Q: The target is a bacterial DUF5615 domain-containing protein: MRVLLDENLPHDLARVIPGHAVSTVQGLGWAGTKNGALLKRAGGECDVFVTMDGNIEHQQDLVNLPFGVVVIGAASNRMADLQPVIPDLLQAIGGVGLGEVRRVGIPPKGRERFRTAR

The starting binder is a nanobody: QVQLQESGGGLVQPGGSLRLSCAASGFTLSDYTMGWVRQAPGEGREWVSAIFSKVDFNYYADSVKGRFTIARDNVKNTLYLLMDSLKSDDTAVYYCARLATPYSLYLENVDYWGQGTQVTVSS

Here is the predicted structure of the unmutated complex.
Amino acid sequence: MRVLLDENLPHDLARVIPGHAVSTVQGLGWAGTKNGALLKRAGGECDVFVTMDGNIEHQQDLVNLPFGVVVIGAASNRMADLQPVIPDLLQAIGGVGLGEVRRVGIPPKGRERFRTAR
Amino acid sequence: QVQLQESGGGLVQPGGSLRLSCAASGFTLSDYTMGWVRQAPGEGREWVSAIFSKVDFNYYADSVKGRFTIARDNVKNTLYLLMDSLKSDDTAVYYCARLATPYSLYLENVDYWGQGTQVTVSS
Repeated sequence: MRVLLDENLPHDLARVIPGHAVSTVQGLGWAGTKNGALLKRAGGECDVFVTMDGNIEHQQDLVNLPFGVVVIGAASNRMADLQPVIPDLLQAIGGVGLGEVRRVGIPPKGRERFRTAR
Repeated sequence: QVQLQESGGGLVQPGGSLRLSCAASGFTLSDYTMGWVRQAPGEGREWVSAIFSKVDFNYYADSVKGRFTIARDNVKNTLYLLMDSLKSDDTAVYYCARLATPYSLYLENVDYWGQGTQVTVSS
């Protein structure tokens, strides 16, 4: 799949995502684009958008996007903190549907969402 | 058939201790990331602690760090939560949870829940 990495992710993350065509927001020249405009530009450029911005689901209408979104929770954007998440990330990239949001890793402090019991 | 059966809850005074147990059957506990989730009255569920299948560290919520210890006994196929220095804020139903993925602590990643055990901290 075509995977677009948000600018809050390290460039080295692309090297551990085999089997996909990986692009970065910075590599497309879109650094500094606000989330609404970024998601609009990403339509037609990716099948999956990957970000660490845990607020994106609350700030944007994601259900109508022509791509899936994967949100990474980690203590920082350094590769040492992302390394344990990579297997879960690869599974989410392969399985996320259009307009779907999946979350992987450990929610950062102060950003944890509670869900009602199923 | 996968089952998780919690025990060890009860009434305890502030500053007291409890050990929760979660007996697992139908799978090998060490093959999965396992954890404890609690639900206080009128609140949503929150992660308390987790022991991961693929990494050598444990997760603890900030509110329980230094007071709670997660452990497992692979011979007995049992998960434990050792709770010390209990506070009234720890009053909740505690659930044992098995995660579908090795390193994602979101409630949507739980594939099996126990029935829960009540912990009440009251003077």

How does it sit?

A: Every structure and binding outcome here is predicted, and none is measured. Numbering runs sequentially along each chain, without an antibody scheme.

In the binder's CDR3, Y103 rests on target P84, V85 and I106, while S104 hydrogen-bonds to target D88 and G105. Binder L105 pairs backbones with target G105, Y106 covers target R103, V104 and P107, and L107 and E108 meet target R115. Outside CDR3, Y59 touches target I106, and framework D62 forms a salt bridge with target K109.

Q: Binder L107 leans on target R115. Does L107->V strengthen, weaken or preserve binding?

A: Preserves it, by this estimate, so leucine stays. Valine only grazes target A117. New bonds elsewhere may compensate: binder E46 to target R111, binder T101 to target D88, and binder Y103 to target G105.

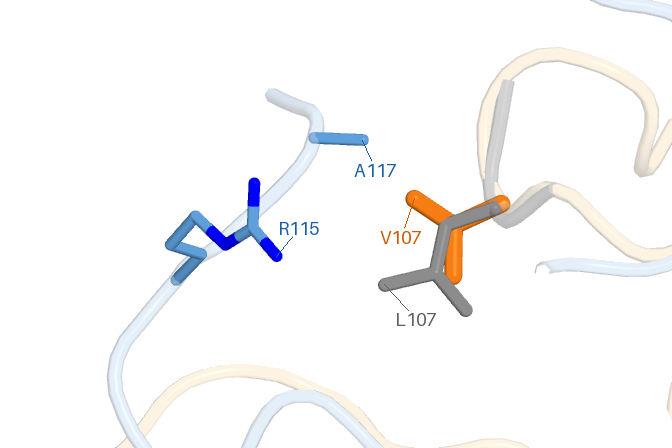
L107->V near target R115 and A117, with the old side chain gray, the new one orange and target residues blue. Throughout, dashed lines are the polar contacts of just the one model drawn; the description keeps to bonds found in a majority of the models.

Q: Binder L105 bonds to target G105 and lies against I106. Characterise the outcome of L105->V.

A: Impaired binding is predicted. No reliable pose emerges, so the reason is a guess: a shorter side chain that branches near the backbone may fit target I106 poorly.

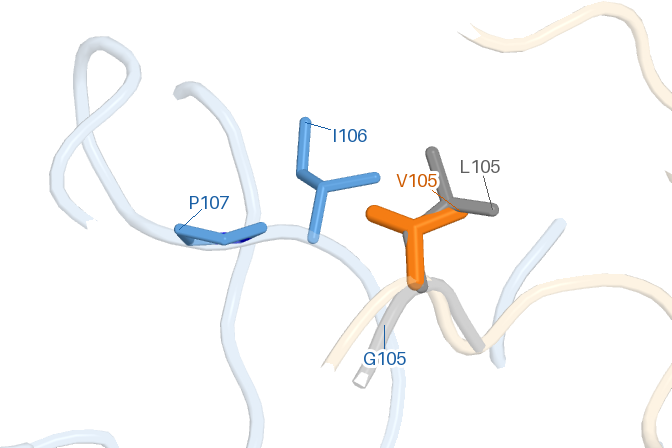
L105->V with target G105, I106 and P107.

Q: In CDR3, T101 just brushes target D88 and Q91. Is T101->L a gain or a loss?

A: A predicted gain, and this design becomes the running best. Leucine settles against both helix residues, the pose shifts, and binder Y103 gains a backbone hydrogen bond with target G105. The longer side chain probably fills space that threonine leaves open.

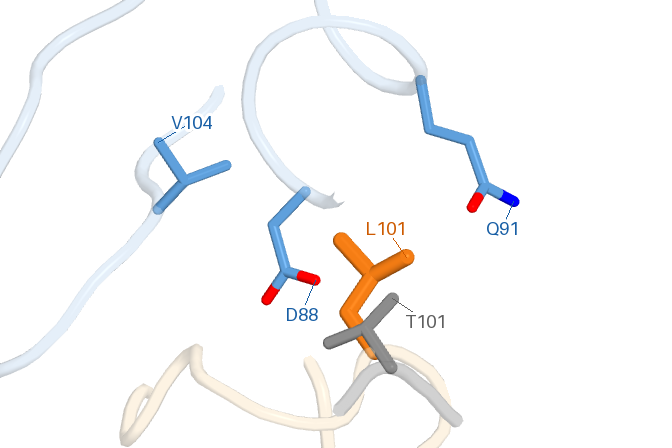
T101->L with target D88, Q91 and V104.

Q: Imagine the running best with only L105->M, replacing the leucine on target G105 and I106. How would affinity compare?

A: Lower, as modelled. Methionine keeps both contacts, the binder repositions, and its W47 meets target E112. These contacts don't explain the loss, though methionine's flexibility may carry a cost.

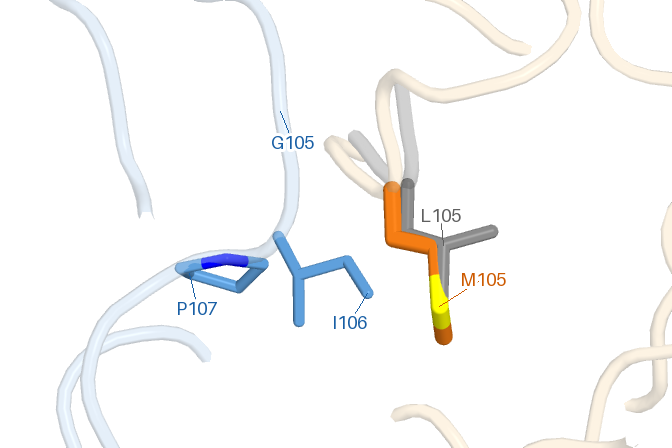
L105->M with target G105, I106 and P107.

Q: K54, in CDR2, has no lasting contact with the target. Does K54->V favour binding or disfavour it?

A: Favours it, in the prediction, so it joins T101->L in the running best. Valine makes no consistent contact either, but the pose changes and neighbouring binder V55 reaches target P84. The benefit seems indirect.

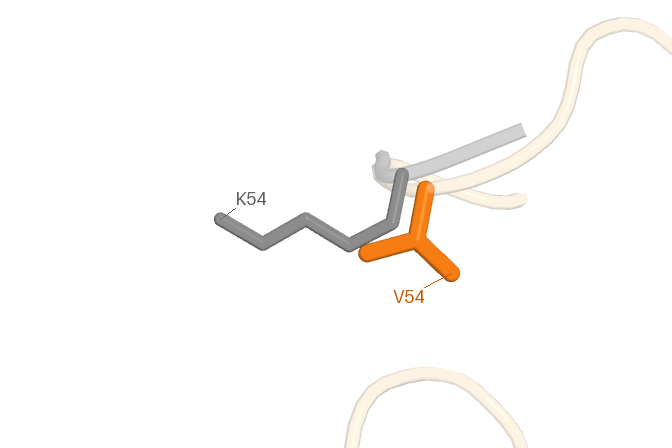
K54->V, with no target residue near enough to draw.

Q: E108, in CDR3, now forms a salt bridge with target R103. How does E108->I compare with the running best?

A: It falls short in predicted affinity. Isoleucine finds no stable partner, and losing the charge pair is the likely cost.

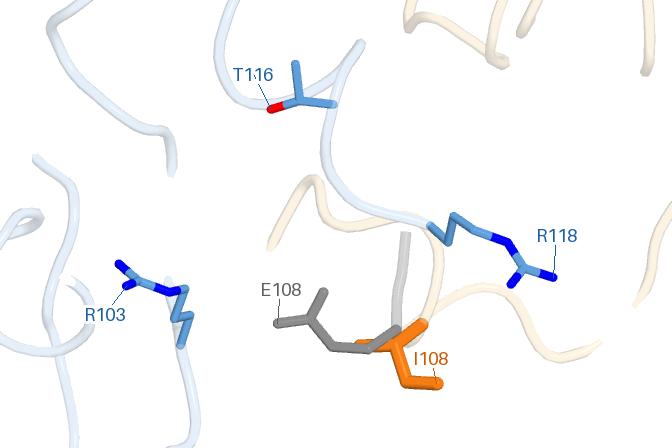
E108->I with target R103, T116 and R118.

Q: Binder L101 lies against target D88 and Q91. Does the reversal, L101->T, strengthen, weaken or preserve binding?

A: Weakens it greatly, by this estimate. Threonine hydrogen-bonds to target D88, but that apparently cannot replace leucine's broader contact with the helix.

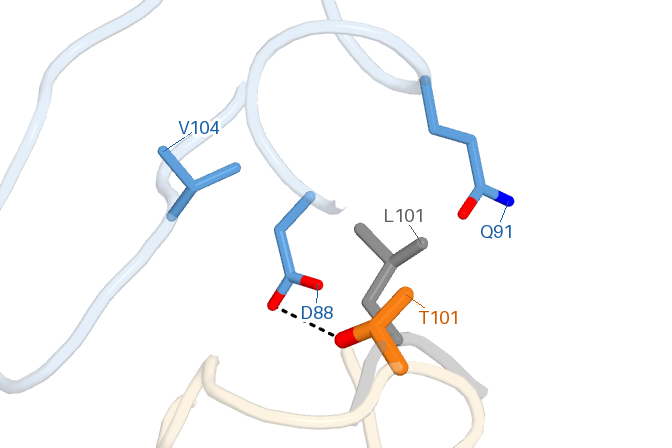
L101->T with target D88, Q91 and V104.

Q: Y59, in CDR2, rests on target I106. Characterise the outcome of Y59->H.

A: Predicted binding is about unchanged, and tyrosine stays. Histidine only skims target I106 and E112, suggesting that close packing from this position matters little.

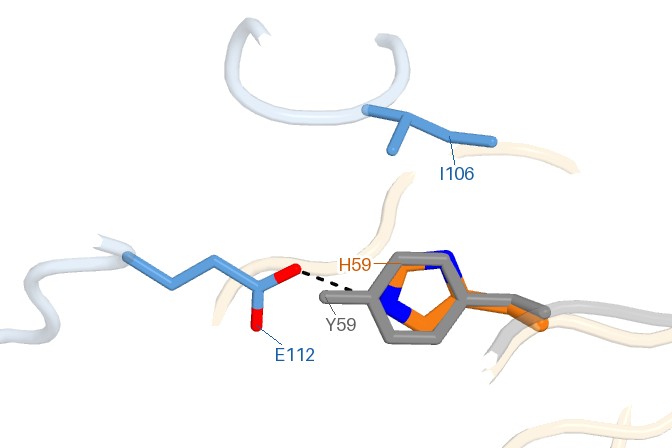
Y59->H with target I106 and E112.

Q: Y106, in CDR3, covers target R103, V104 and P107. Is Y106->Q a gain or a loss?

A: A large predicted loss, with no dependable placement of the binder. Glutamine probably cannot reproduce the broad, flat surface that the ring lays across this strand and loop.

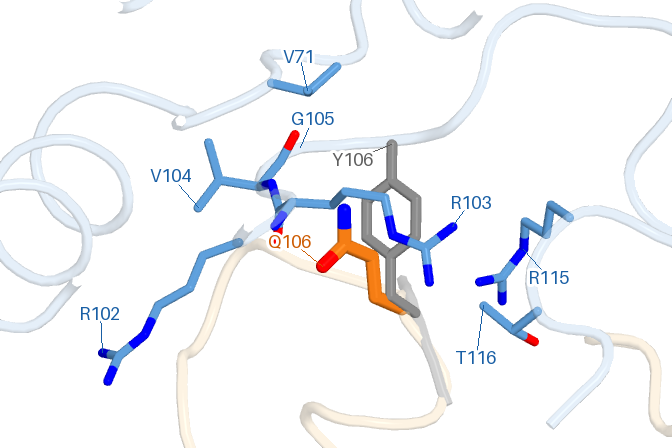
Y106->Q laid onto the earlier design's pose, with target residues including R103, V104 and G105.

Q: Imagine only L105->A, at the leucine touching target G105 and I106. How would affinity compare?

A: Far lower, as computed. The backbone bond survives, but alanine loses the contact with target I106. Binder Y106 now touches that isoleucine and binder E108 adds contacts with target R103, yet these apparently cannot make up for leucine's side chain.

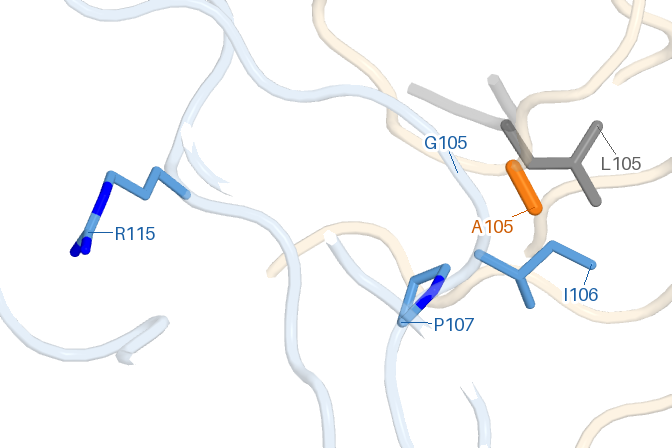
L105->A with target G105, I106, P107 and R115.

Q: Binder L101 sits on target D88 and Q91. Does L101->H favour binding or disfavour it?

A: Strongly disfavours it, in the prediction, and the pose is uncertain. Taken with threonine, this suggests that the position needs nonpolar character as well as reach.

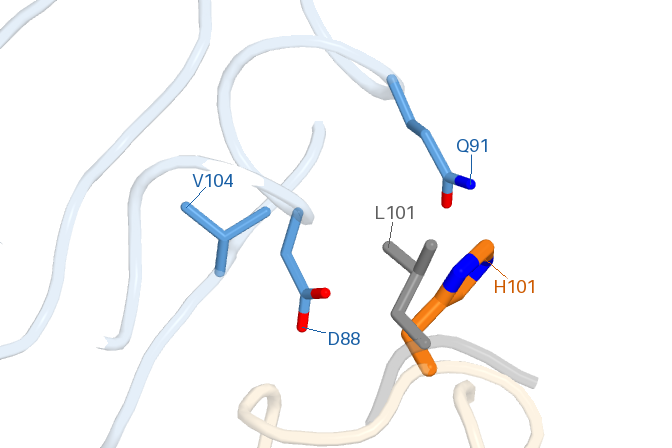
L101->H with target D88, Q91 and V104.

Q: F52, in CDR2, lies against target I106 in the running best. How does F52->N compare?

A: It falls far short in predicted affinity and yields no trustworthy pose. A small polar amide is probably a poor replacement for an aromatic ring beside isoleucine.

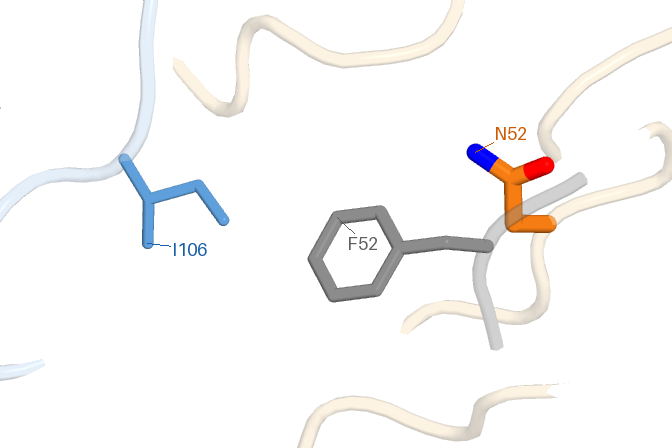
F52->N with target I106.

Q: Binder L107 no longer holds a target contact. Does L107->F strengthen, weaken or preserve binding?

A: Preserves it, by this estimate, and the substitution is not kept. The ring brushes target E112 and R118, and binder E108 gains a hydrogen bond to the backbone of target R103. These additions seem to count for little.

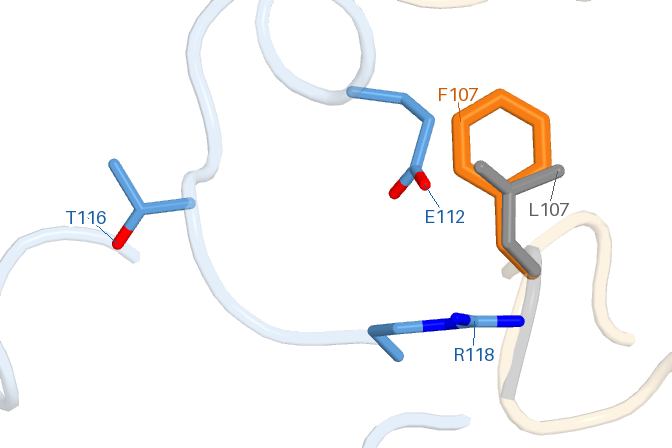
L107->F with target E112, T116 and R118.

Q: Characterise the outcome of L107->M, at that same unengaged leucine.

A: Essentially unchanged binding is predicted, so leucine remains. Methionine also stays clear of the target. This position probably lies at the interface's edge, which would explain why it accepts valine and phenylalanine too.

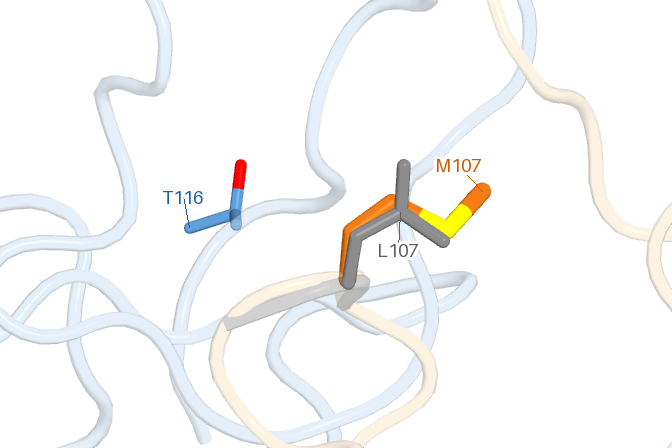
L107->M with target T116.

Q: Y103, in CDR3, rests on target P84, V85 and I106, while its backbone bonds to target D88 and G105. Is Y103->M a gain or a loss?

A: A large predicted loss. Methionine keeps those contacts except the one with target V85, and binder Y59 gains a hydrogen bond to the backbone of target G110. Tyrosine's rigid ring probably fills the space between helix and loop better than a flexible chain does.

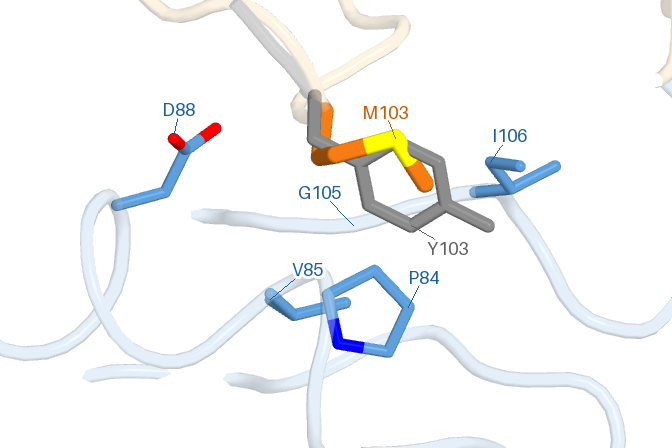
Y103->M with target P84, V85, D88, G105 and I106.

Q: Imagine only L105->Q, again replacing the leucine on target G105 and I106. How would affinity compare?

A: Far lower, as modelled, with no convincing pose. A polar amide likely suits target I106 poorly. Since valine, methionine and alanine also lose ground, leucine's shape seems to matter alongside its hydrophobicity.

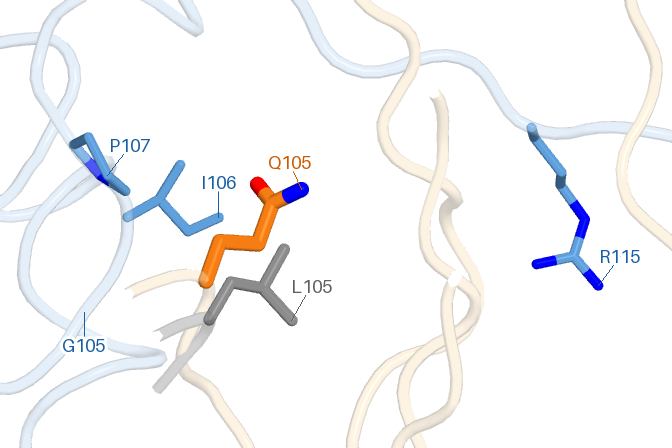
L105->Q with target G105, I106, P107 and R115.

Q: Which design is best overall?

A: The one carrying T101->L and K54->V, which is predicted to bind far better than the start, although confidence in its interface is only moderate.

Its sequence is: QVQLQESGGGLVQPGGSLRLSCAASGFTLSDYTMGWVRQAPGEGREWVSAIFSVVDFNYYADSVKGRFTIARDNVKNTLYLLMDSLKSDDTAVYYCARLALPYSLYLENVDYWGQGTQVTVSS

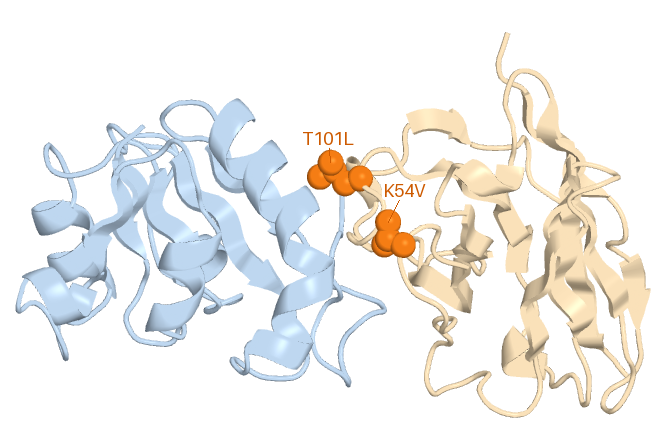
The whole final complex, with the target pale blue, the binder pale orange, and the substituted side chains V54 and L101 as orange spheres.

Q: What does this target want from a binder?

A: The predictions favour a CDR3 that spans the target's helical residues P84, V85, D88 and Q91 and its strand and loop from R103 to P107. On the binder, that means leucine at 101 against the helix, tyrosines at 103 and 106 for broad packing, and leucine at 105 beside target I106. Aromatic F52 covers that same isoleucine from CDR2, and acidic E108 pairs with target R103. Binder S104 and the CDR3 backbone supply hydrogen bonds to target D88 and G105, though no substitution tests S104.

Valine is favoured over lysine at binder position 54, apparently through its effect on the pose. Position 107 tolerates the hydrophobic replacements tried, and 59 accepts histidine.

The predictions argue against replacing the rings at binder positions 52, 103 and 106, putting polar residues at 101, removing the charge at 108, or exchanging L105 even for another hydrophobic residue. Preserved backbone bonds do not appear to compensate for a side chain that fits less well.